Target, a protease from Shewanella colwelliana (possibly a single domain of it): MQRPTCQLAANSLGHLTFTLDNQTEQIWSLLTWQTPFDAWFSEFITIRHQQTNQKITYQGALAKRAAINADDYLTLPAHSRHVIQLDLSQVYNLSEGHYDVSLISLRLLPHNADLSQPSQEDNFIFVDCPSTQMNIVK

Starting binder, a nanobody of 116 residues: QVQLQESGGGLVQAGGSLRLSCVASGRTSNLKIMVWFRQAPGKERKFVAAIDERGTGYAESVKGRFTISRDNAKNTVHLQMNSLKPEDTAVYYCHSIDWVTGIQYWGKGTQVTVSS

Predicted structure:
């Protein structure tokens, strides 16, 4: 089954562009939790300093949430593209340096999943975004 | 097309309280999460608090002192700020993302000044 793909790109100011492409013929449903669609309700990005391997501390929210329901999914139509730009400096203190940036795997359900069923979490198809490099210049 | 408008800022002594409001207007149906940010002079814009239909989240520096809430009937989000400190001095911005298009909306900001 061909599945959606995603890409990350970062600039020297700590701006990260997240692109999610559904170039398949199928409709997909994305769980928006722990994604760029979720604003800073949770830590879904890991930033590591390349030389020291130190994880940069996340300063955003760690929200508590009820169980997943249908309203937590975003429909990805066939042949669609979604782009979100994030300013990582809003929740990370970033000094000048070289960093690796990665995201938690995206959790998708294929066409015809019954989003009202509580057991759908076992049926997730995971999509990884390739990590990217971020070179902060001050 | 979405417009966000903050109000309620002002000058207050340390230990005091303020209540900020953000009114959303226009095509707001895809605005799931409403967020407050703040920007102190010479600093980056920093996350403060967020709310959606099922929860709230706070930056550690404001947790226990600030409360975010919403009035869906008026398309309004509030930030109750108690026990204010001089380091809370900043321009406070209301923000949301249209989660279908990815377009981000920002208010013009409201100034909060906390004197010692």
């Amino acid at each position: 089954m061909q599945r959606p793909t995603c890409q990350l790109a970062a600039n020297s100011l700590g701006h990260l562009t997240f692109t999610l492409d559904n170039q398949t013929e199928q409709i997909w449903s994305l769980l928006t939790w722990q994604t760029p669609f979720d604003a800073w309700f949770s830590e879904f990005i890991t930033i590591r300093h390349q030389q020291t391997n130190q994880k940069i501390t996340y300063q955003g929210a760690l929200a508590k949430r009820a169980a997943i329901n249908a309203d937590d999914y975003l429909t990805l139509p066939a042949h669609s593209r979604h782009v979100i730009q994030l300013d990582l400096s809003q929740v990370y203190n970033l000094s000048e340096g070289h960093y690796d940036v990665s995201l938690i795997s995206l959790r998708l359900l294929p066409h015809n999943a019954d989003l009202s069923q509580p057991s759908q979490e076992d049926n997730f198809i995971f999509v990884d975004c390739p990590s990217t490099q971020m070179n902060i210049v001050k | 097309q979405v417009q966000l408008q903050e109000s309620g800022g002002g000058l207050v002594q340390a230990g005091g309280s303020l209540r900020l409001s953000c009114v959303a207007s226009g095509r707001t149906s895809n605005l799931k999460i409403m967020v407050w940010f703040r920007q102190a002079p010479g600093k980056e814009r920093k996350f403060v608090a967020a709310i959606d239909e099922r929860g709230t989240g706070y930056a550690e520096s404001v947790k226990g002192r600030f409360t975010i809430s919403r009035d869906n009937a008026k398309n309004t989000v509030h930030l109750q700020m108690n026990s204010l400190k001089p380091e809370d001095t900043a321009v406070y911005y209301c923000h949301s993302i249209d989660w279908v298009t990815g377009i981000q909306y920002w208010g013009k900001g409201t100034q909060v000044t906390v004197s010692s």

The site on the target centered on a loop bearing Asp38, Ala39, Trp40 and Phe41, with Arg65, Asp71 and Asp72 near the binder's CDR1 and CDR2, and Ser89 to Val91 against its framework. Residues are numbered sequentially along each chain, not by an antibody scheme. All structures and outcomes came from prediction, with nothing measured in an assay. Each candidate was built on the incumbent, the best design up to that point, and compared with it.

The first candidate combined alanine 50 to glutamate with isoleucine 51 to methionine, both in CDR2. Binder Ala50 had rested against target Phe41, which Ile51 only grazed. Carrying both mutations, the binder was severely impaired in predicted binding. It could not be placed reliably on the target, so no new contacts could be assigned. Forcing a carboxylate against an aromatic ring is a plausible cause, but the two mutations were not separated.

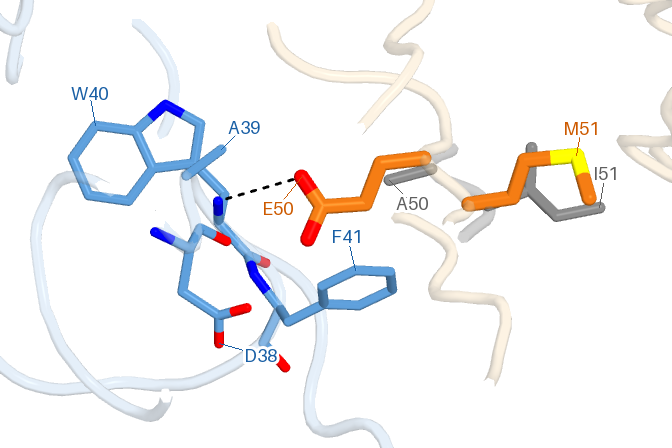
Alanine 50 to glutamate and isoleucine 51 to methionine near target Asp38 to Phe41, with old side chains gray, new ones orange and target residues blue. Throughout, dashed lines are the polar contacts of just the one model drawn; the description keeps to bonds found in a majority of the models.

In CDR3, glutamine 104 to valine replaced a side chain that hydrogen bonded to the backbone of target Gln85. The predicted outcome was a steep decline in binding, again without a dependable bound structure. Valine is shorter and has no polar group to offer a target strand, so the lost hydrogen bond probably mattered.

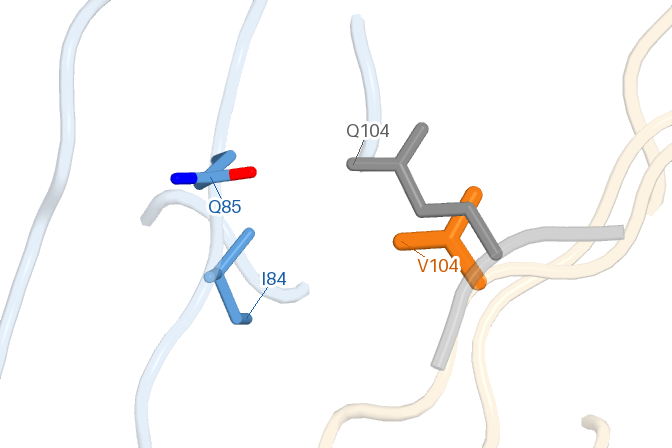
Glutamine 104 to valine, with target Ile84 and Gln85.

Another candidate paired isoleucine 33 to valine in CDR1 with alanine 59 to leucine in CDR2. Binder Ile33 had lain against target Asp38, Ala39 and Phe41, while Ala59 skimmed target Gln59. What the pair produced was weaker predicted binding. Val33 kept Ala39 and Phe41 but no longer reached Asp38, Leu59 remained peripheral, and binder Trp99 gained contact with target Tyr73. The cost could not be assigned to either mutation.

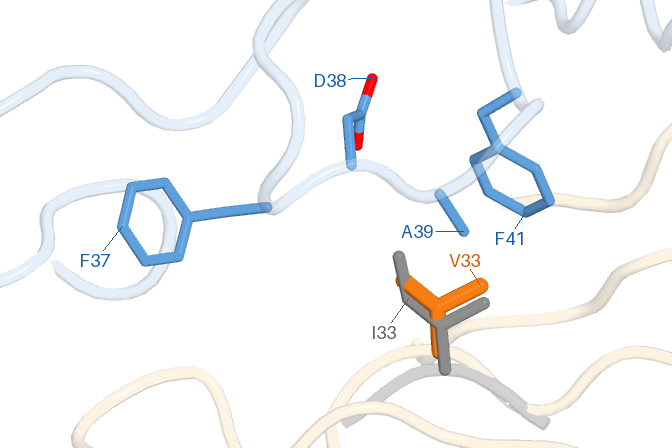
Isoleucine 33 to valine, with target Phe37, Asp38, Ala39 and Phe41.

Glutamate 53 to lysine and tyrosine 58 to alanine were made together in CDR2. Binder Glu53 had no consistent partner, and Tyr58 lay just at the edge of target Gly60 and Ala61. For these mutations the computed verdict was favorable, and the candidate became the incumbent. Lys53 formed a salt bridge with target Asp71, while Ala58 stayed marginal. Reversing a negative charge near an acidic patch may have helped, as may removing a bulky ring, but neither was tested alone.

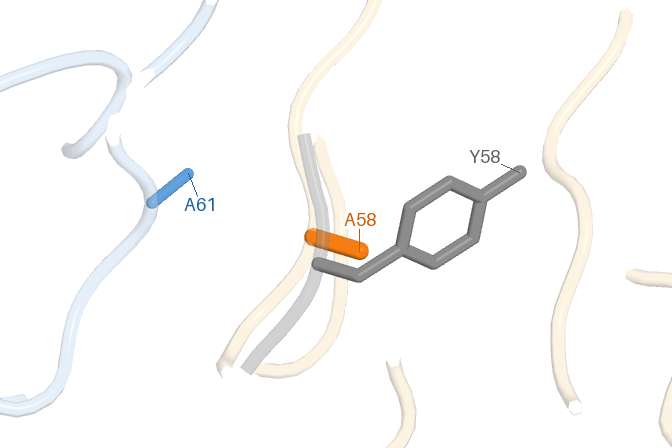
Tyrosine 58 to alanine, with target Ala61.

Glycine 55 to alanine added a methyl group at a CDR2 position that had only brushed target Phe41. Put simply, the binder was predicted to hold the target more tightly, and the mutation was carried forward. Ala55 made only glancing contact with target Phe41 and Arg65, and binder Phe37 lost its packing against target Trp40, so the contacts did not explain the gain. Replacing flexible glycine may have steadied the loop.

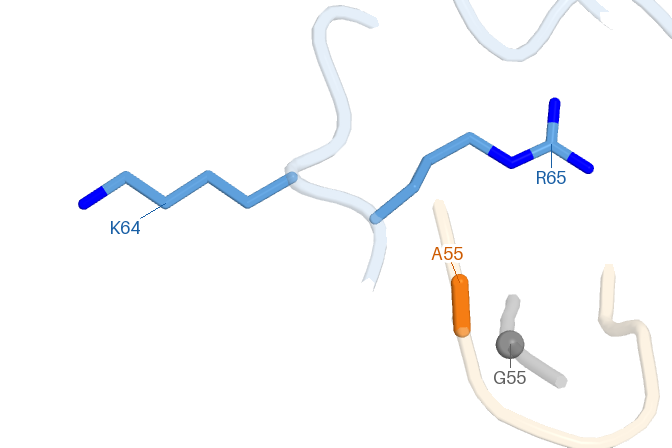
Glycine 55 to alanine, with target Lys64 and Arg65.

Aspartate 52 to tyrosine altered a CDR2 residue that packed against target Phe41 and formed a salt bridge with target Arg65. With tyrosine there, the binder was impaired in predicted binding relative to the incumbent. Tyr52 kept Phe41 and hydrogen bonded to target Asp72 and the backbone of Asp71, but the salt bridge was gone. Despite some gains elsewhere, binder Arg54 also lost its salt bridge to target Asp72, and binder Ile33 its packing on Phe41. The large ring probably disturbed its neighbors.

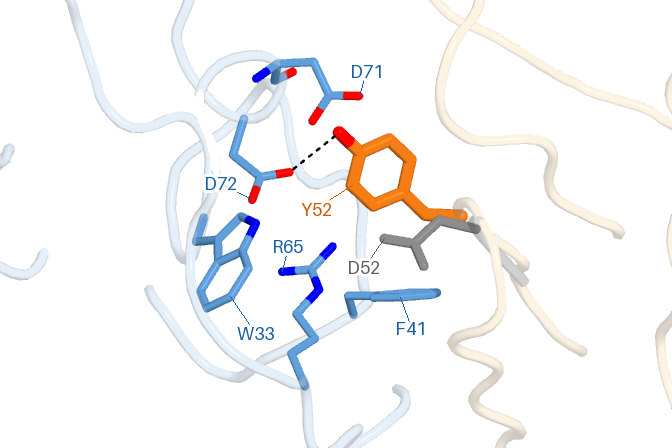
Aspartate 52 to tyrosine, with target Trp33, Phe41, Arg65, Asp71 and Asp72.

In CDR1, lysine 32 to arginine exchanged one basic residue for another. In the incumbent, Lys32 made only slight contact with target Asp71. The outcome was no appreciable change in modelled binding, and lysine stayed. Arg32 hydrogen bonded to the backbone of Asp71, but such a bond at the rim, competing with water, may be worth little.

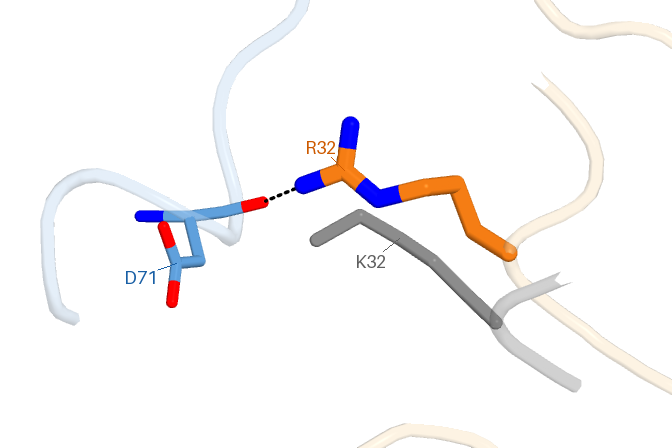
Lysine 32 to arginine, with target Asp71.

Isoleucine 97 to methionine changed a CDR3 residue with no stable contact on the target. The mutation produced tighter predicted binding, and this candidate became the incumbent. Met97 packed against target Phe37 and Ile84. Its longer, unbranched side chain apparently reached a hydrophobic patch that isoleucine could not, without introducing a charge.

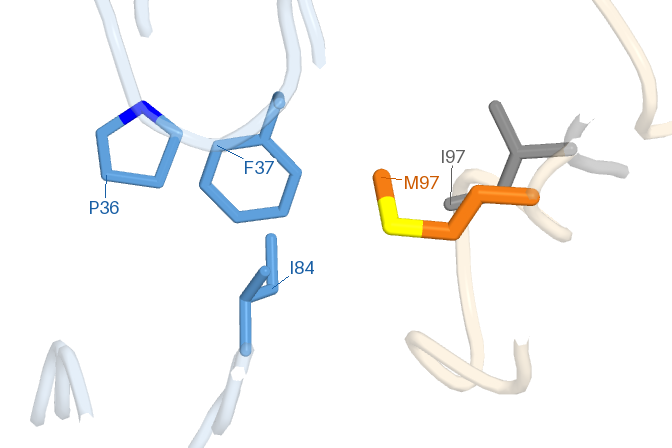
Isoleucine 97 to methionine, with target Pro36, Phe37 and Ile84.

Aspartate 52 to asparagine kept the shape of the residue that met target Phe41 and Arg65 while removing its charge. Here the computed verdict was neutral, and aspartate was retained. Asn52 still packed against Phe41 without the salt bridge, and binder Ala55 settled against Arg65. Taken with the tyrosine result, this suggested that compact size mattered more than charge at position 52.

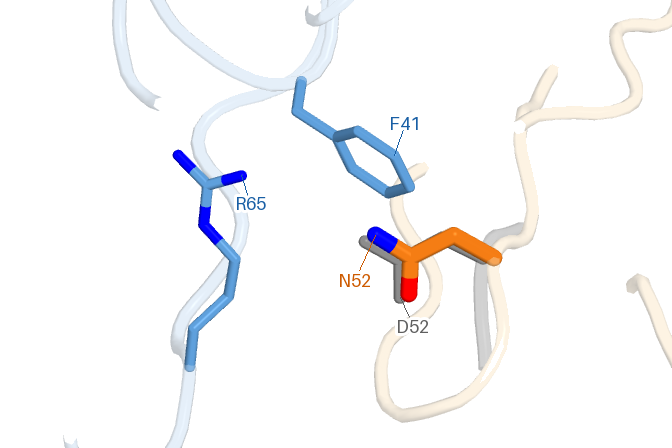
Aspartate 52 to asparagine, with target Phe41 and Arg65.

Alanine 55 to aspartate introduced a charge where the binder lightly touched target Phe41, Lys64 and Arg65. In short, the candidate was expected to hold the target about as well as before, and it was not adopted. Asp55 packed against Arg65, formed a salt bridge with it and hydrogen bonded to the backbone of target Ala66. The cost of stripping water from these groups may have offset the new bonds.

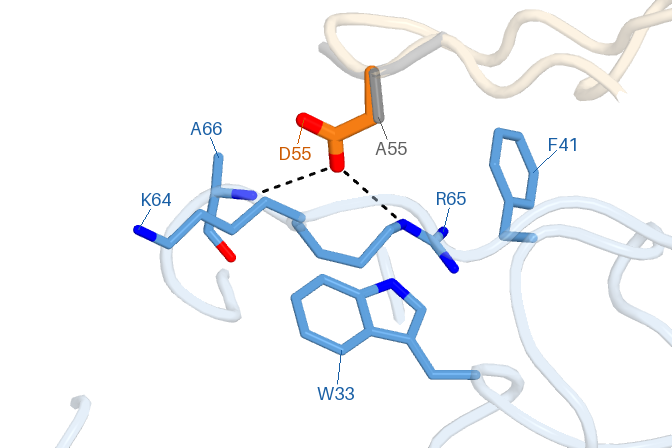
Alanine 55 to aspartate, with target Trp33, Phe41, Lys64, Arg65 and Ala66.

Alanine 55 to tyrosine put an aromatic ring at the same lightly engaged position. Carrying it, the binder was essentially unchanged in predicted binding, so alanine remained. Tyr55 lay against target Arg65 and hydrogen bonded to the backbone of target Ala66, while binder Trp99 lost contact with target Asp72. The position evidently had room for bulk but drew no net benefit from it.

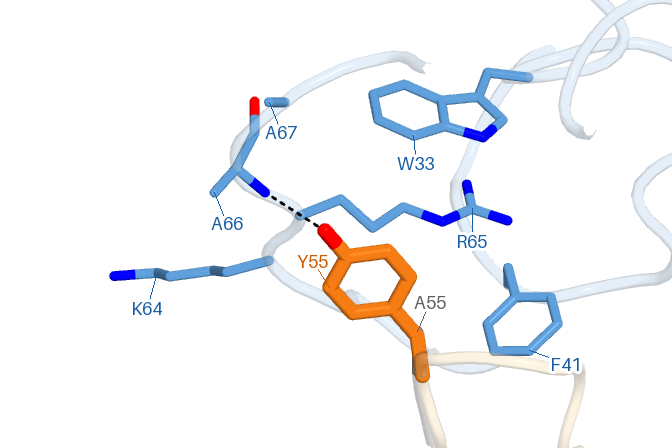
Alanine 55 to tyrosine, with target Trp33, Phe41 and Lys64 to Ala67.

Alanine 55 to leucine replaced that barely engaged methyl group with a larger aliphatic side chain. The predicted result was again no real change, and the incumbent stood. Leu55 packed against target Phe41, Ala63 and Arg65. Since alanine, aspartate, tyrosine and leucine fared alike, the earlier gain probably came from replacing glycine rather than from any particular contact.

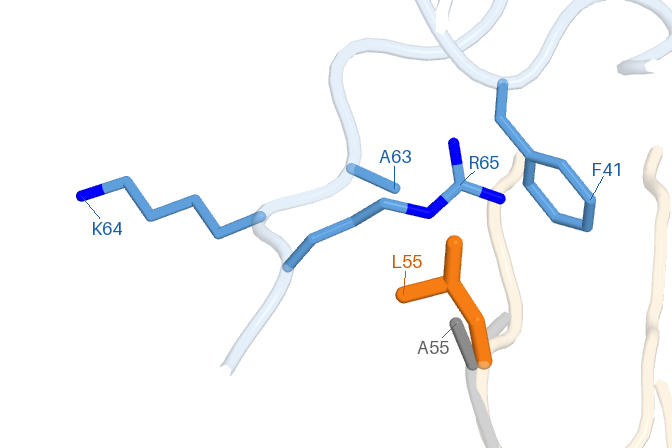
Alanine 55 to leucine, with target Phe41, Ala63, Lys64 and Arg65.

Arginine 54 to leucine removed a CDR2 side chain that hydrogen bonded to target Asn69 and formed a salt bridge with target Asp72. This left modelled binding about the same, and arginine was kept. Leu54 found no lasting partner, but binder Lys32 took over the salt bridge with Asp72. That may have compensated, although like charges also drew close, binder Lys32 to target Arg65 and binder Asp52 to target Asp72.

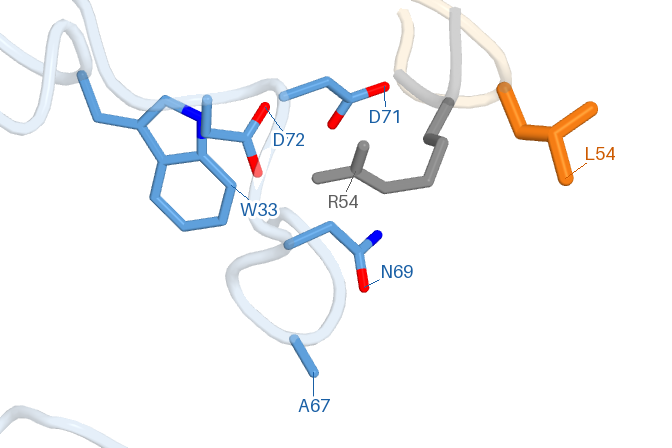
Arginine 54 to leucine, with target Trp33, Ala67, Asn69, Asp71 and Asp72.

Isoleucine 33 to alanine shortened the CDR1 side chain that covered target Asp38, Ala39 and Phe41. The predicted verdict was neutral, leaving the incumbent in place. Ala33 scarcely reached Ala39 and Phe41, but binder Ala55 now packed against Phe41, perhaps making up the loss. This tolerance hinted that Leu59 had been the liability in the earlier pair with Val33, although the background had changed since.

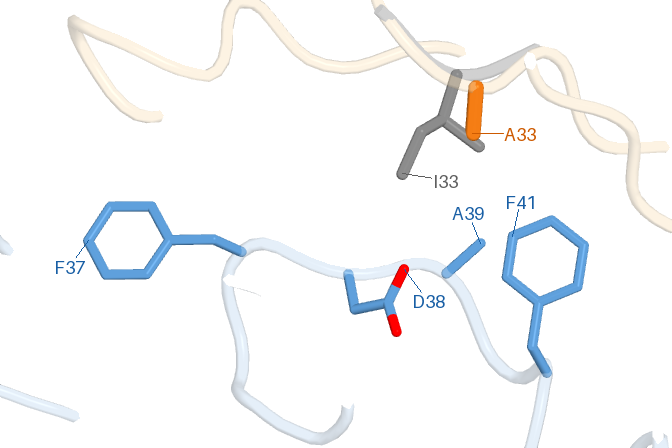
Isoleucine 33 to alanine, with target Phe37, Asp38, Ala39 and Phe41.

Lysine 53 to aspartate reversed the charge of a CDR2 residue that, in this incumbent, only grazed target Asp71. Put simply, the binder was predicted to grip much as before, and lysine was retained. Asp53 sat close to the like charge of Asp71 without evident penalty, possibly because water screened them. This cast doubt on the Lys53 salt bridge as the source of the earlier gain, without establishing Ala58 as the cause.

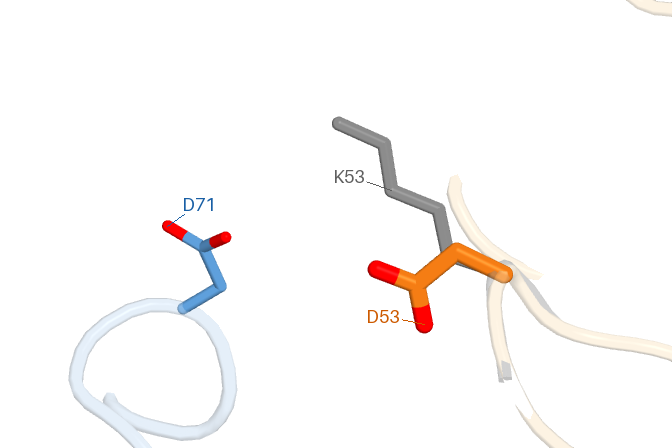
Lysine 53 to aspartate, with target Asp71.

Isoleucine 33 to tyrosine enlarged the binder residue lying over target Asp38, Ala39 and Phe41. With this mutation, predicted binding was about equal to the incumbent's, and isoleucine stayed. Tyr33 packed against Asp38 and Ala39 but not Phe41, and binder Asp52 came near the like charge of Asp38. Acceptance of both alanine and tyrosine suggested that position 33 did not require a close fit.

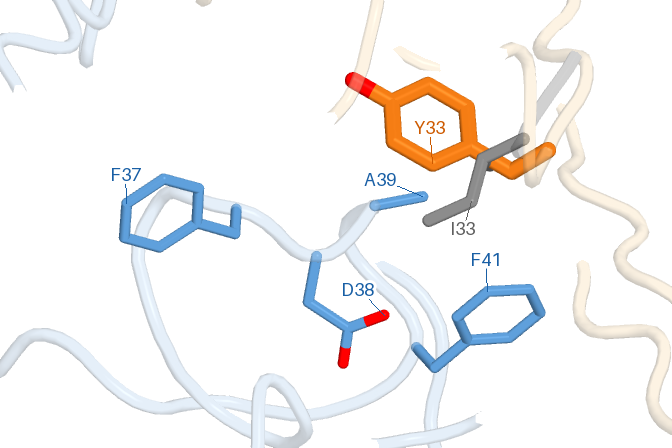
Isoleucine 33 to tyrosine, with target Phe37, Asp38, Ala39 and Phe41.

The best design overall carried glutamate 53 to lysine, glycine 55 to alanine, tyrosine 58 to alanine and isoleucine 97 to methionine. It was predicted to bind far better than the starting nanobody, with a confidently modelled interface.

Final binder: QVQLQESGGGLVQAGGSLRLSCVASGRTSNLKIMVWFRQAPGKERKFVAAIDKRATGAAESVKGRFTISRDNAKNTVHLQMNSLKPEDTAVYYCHSMDWVTGIQYWGKGTQVTVSS

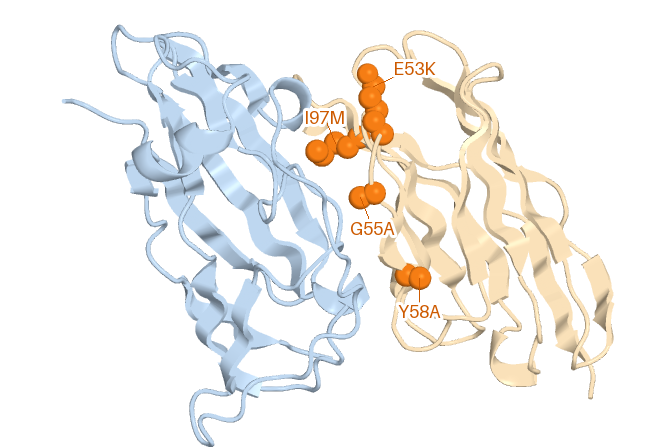
The final complex, with the target pale blue, the binder pale orange and the side chains that differ from the start shown as orange spheres.

For this target, the predictions favored a long, flexible hydrophobic side chain at binder position 97, reaching target Phe37 and Ile84, and glutamine at 104, hydrogen bonding to the backbone of target Gln85. Against target Phe41 they favored a compact residue at 52, charged or not, and probably a small nonpolar one at 50. Position 55 did better with a residue other than glycine, alanine being sufficient, and Lys53 and Ala58 were supported only as a pair.

Several other contacts carried the modelled interface but were never varied. Binder Phe47 packed against target Trp40, Gly60, Ala61 and Val91, binder Phe37, Glu44 and Lys46 engaged the region of target Ser89 and Gln90, and binder Trp99 met target Thr32, Phe37 and Asp72. Binder positions 32, 33, 53 and 54 tolerated the single mutations tried, and extra polar contacts at the rim brought no predicted gain. The predictions argued against valine at 104, a bulky aromatic residue at 52, and the combinations of Glu50 with Met51 and Val33 with Leu59.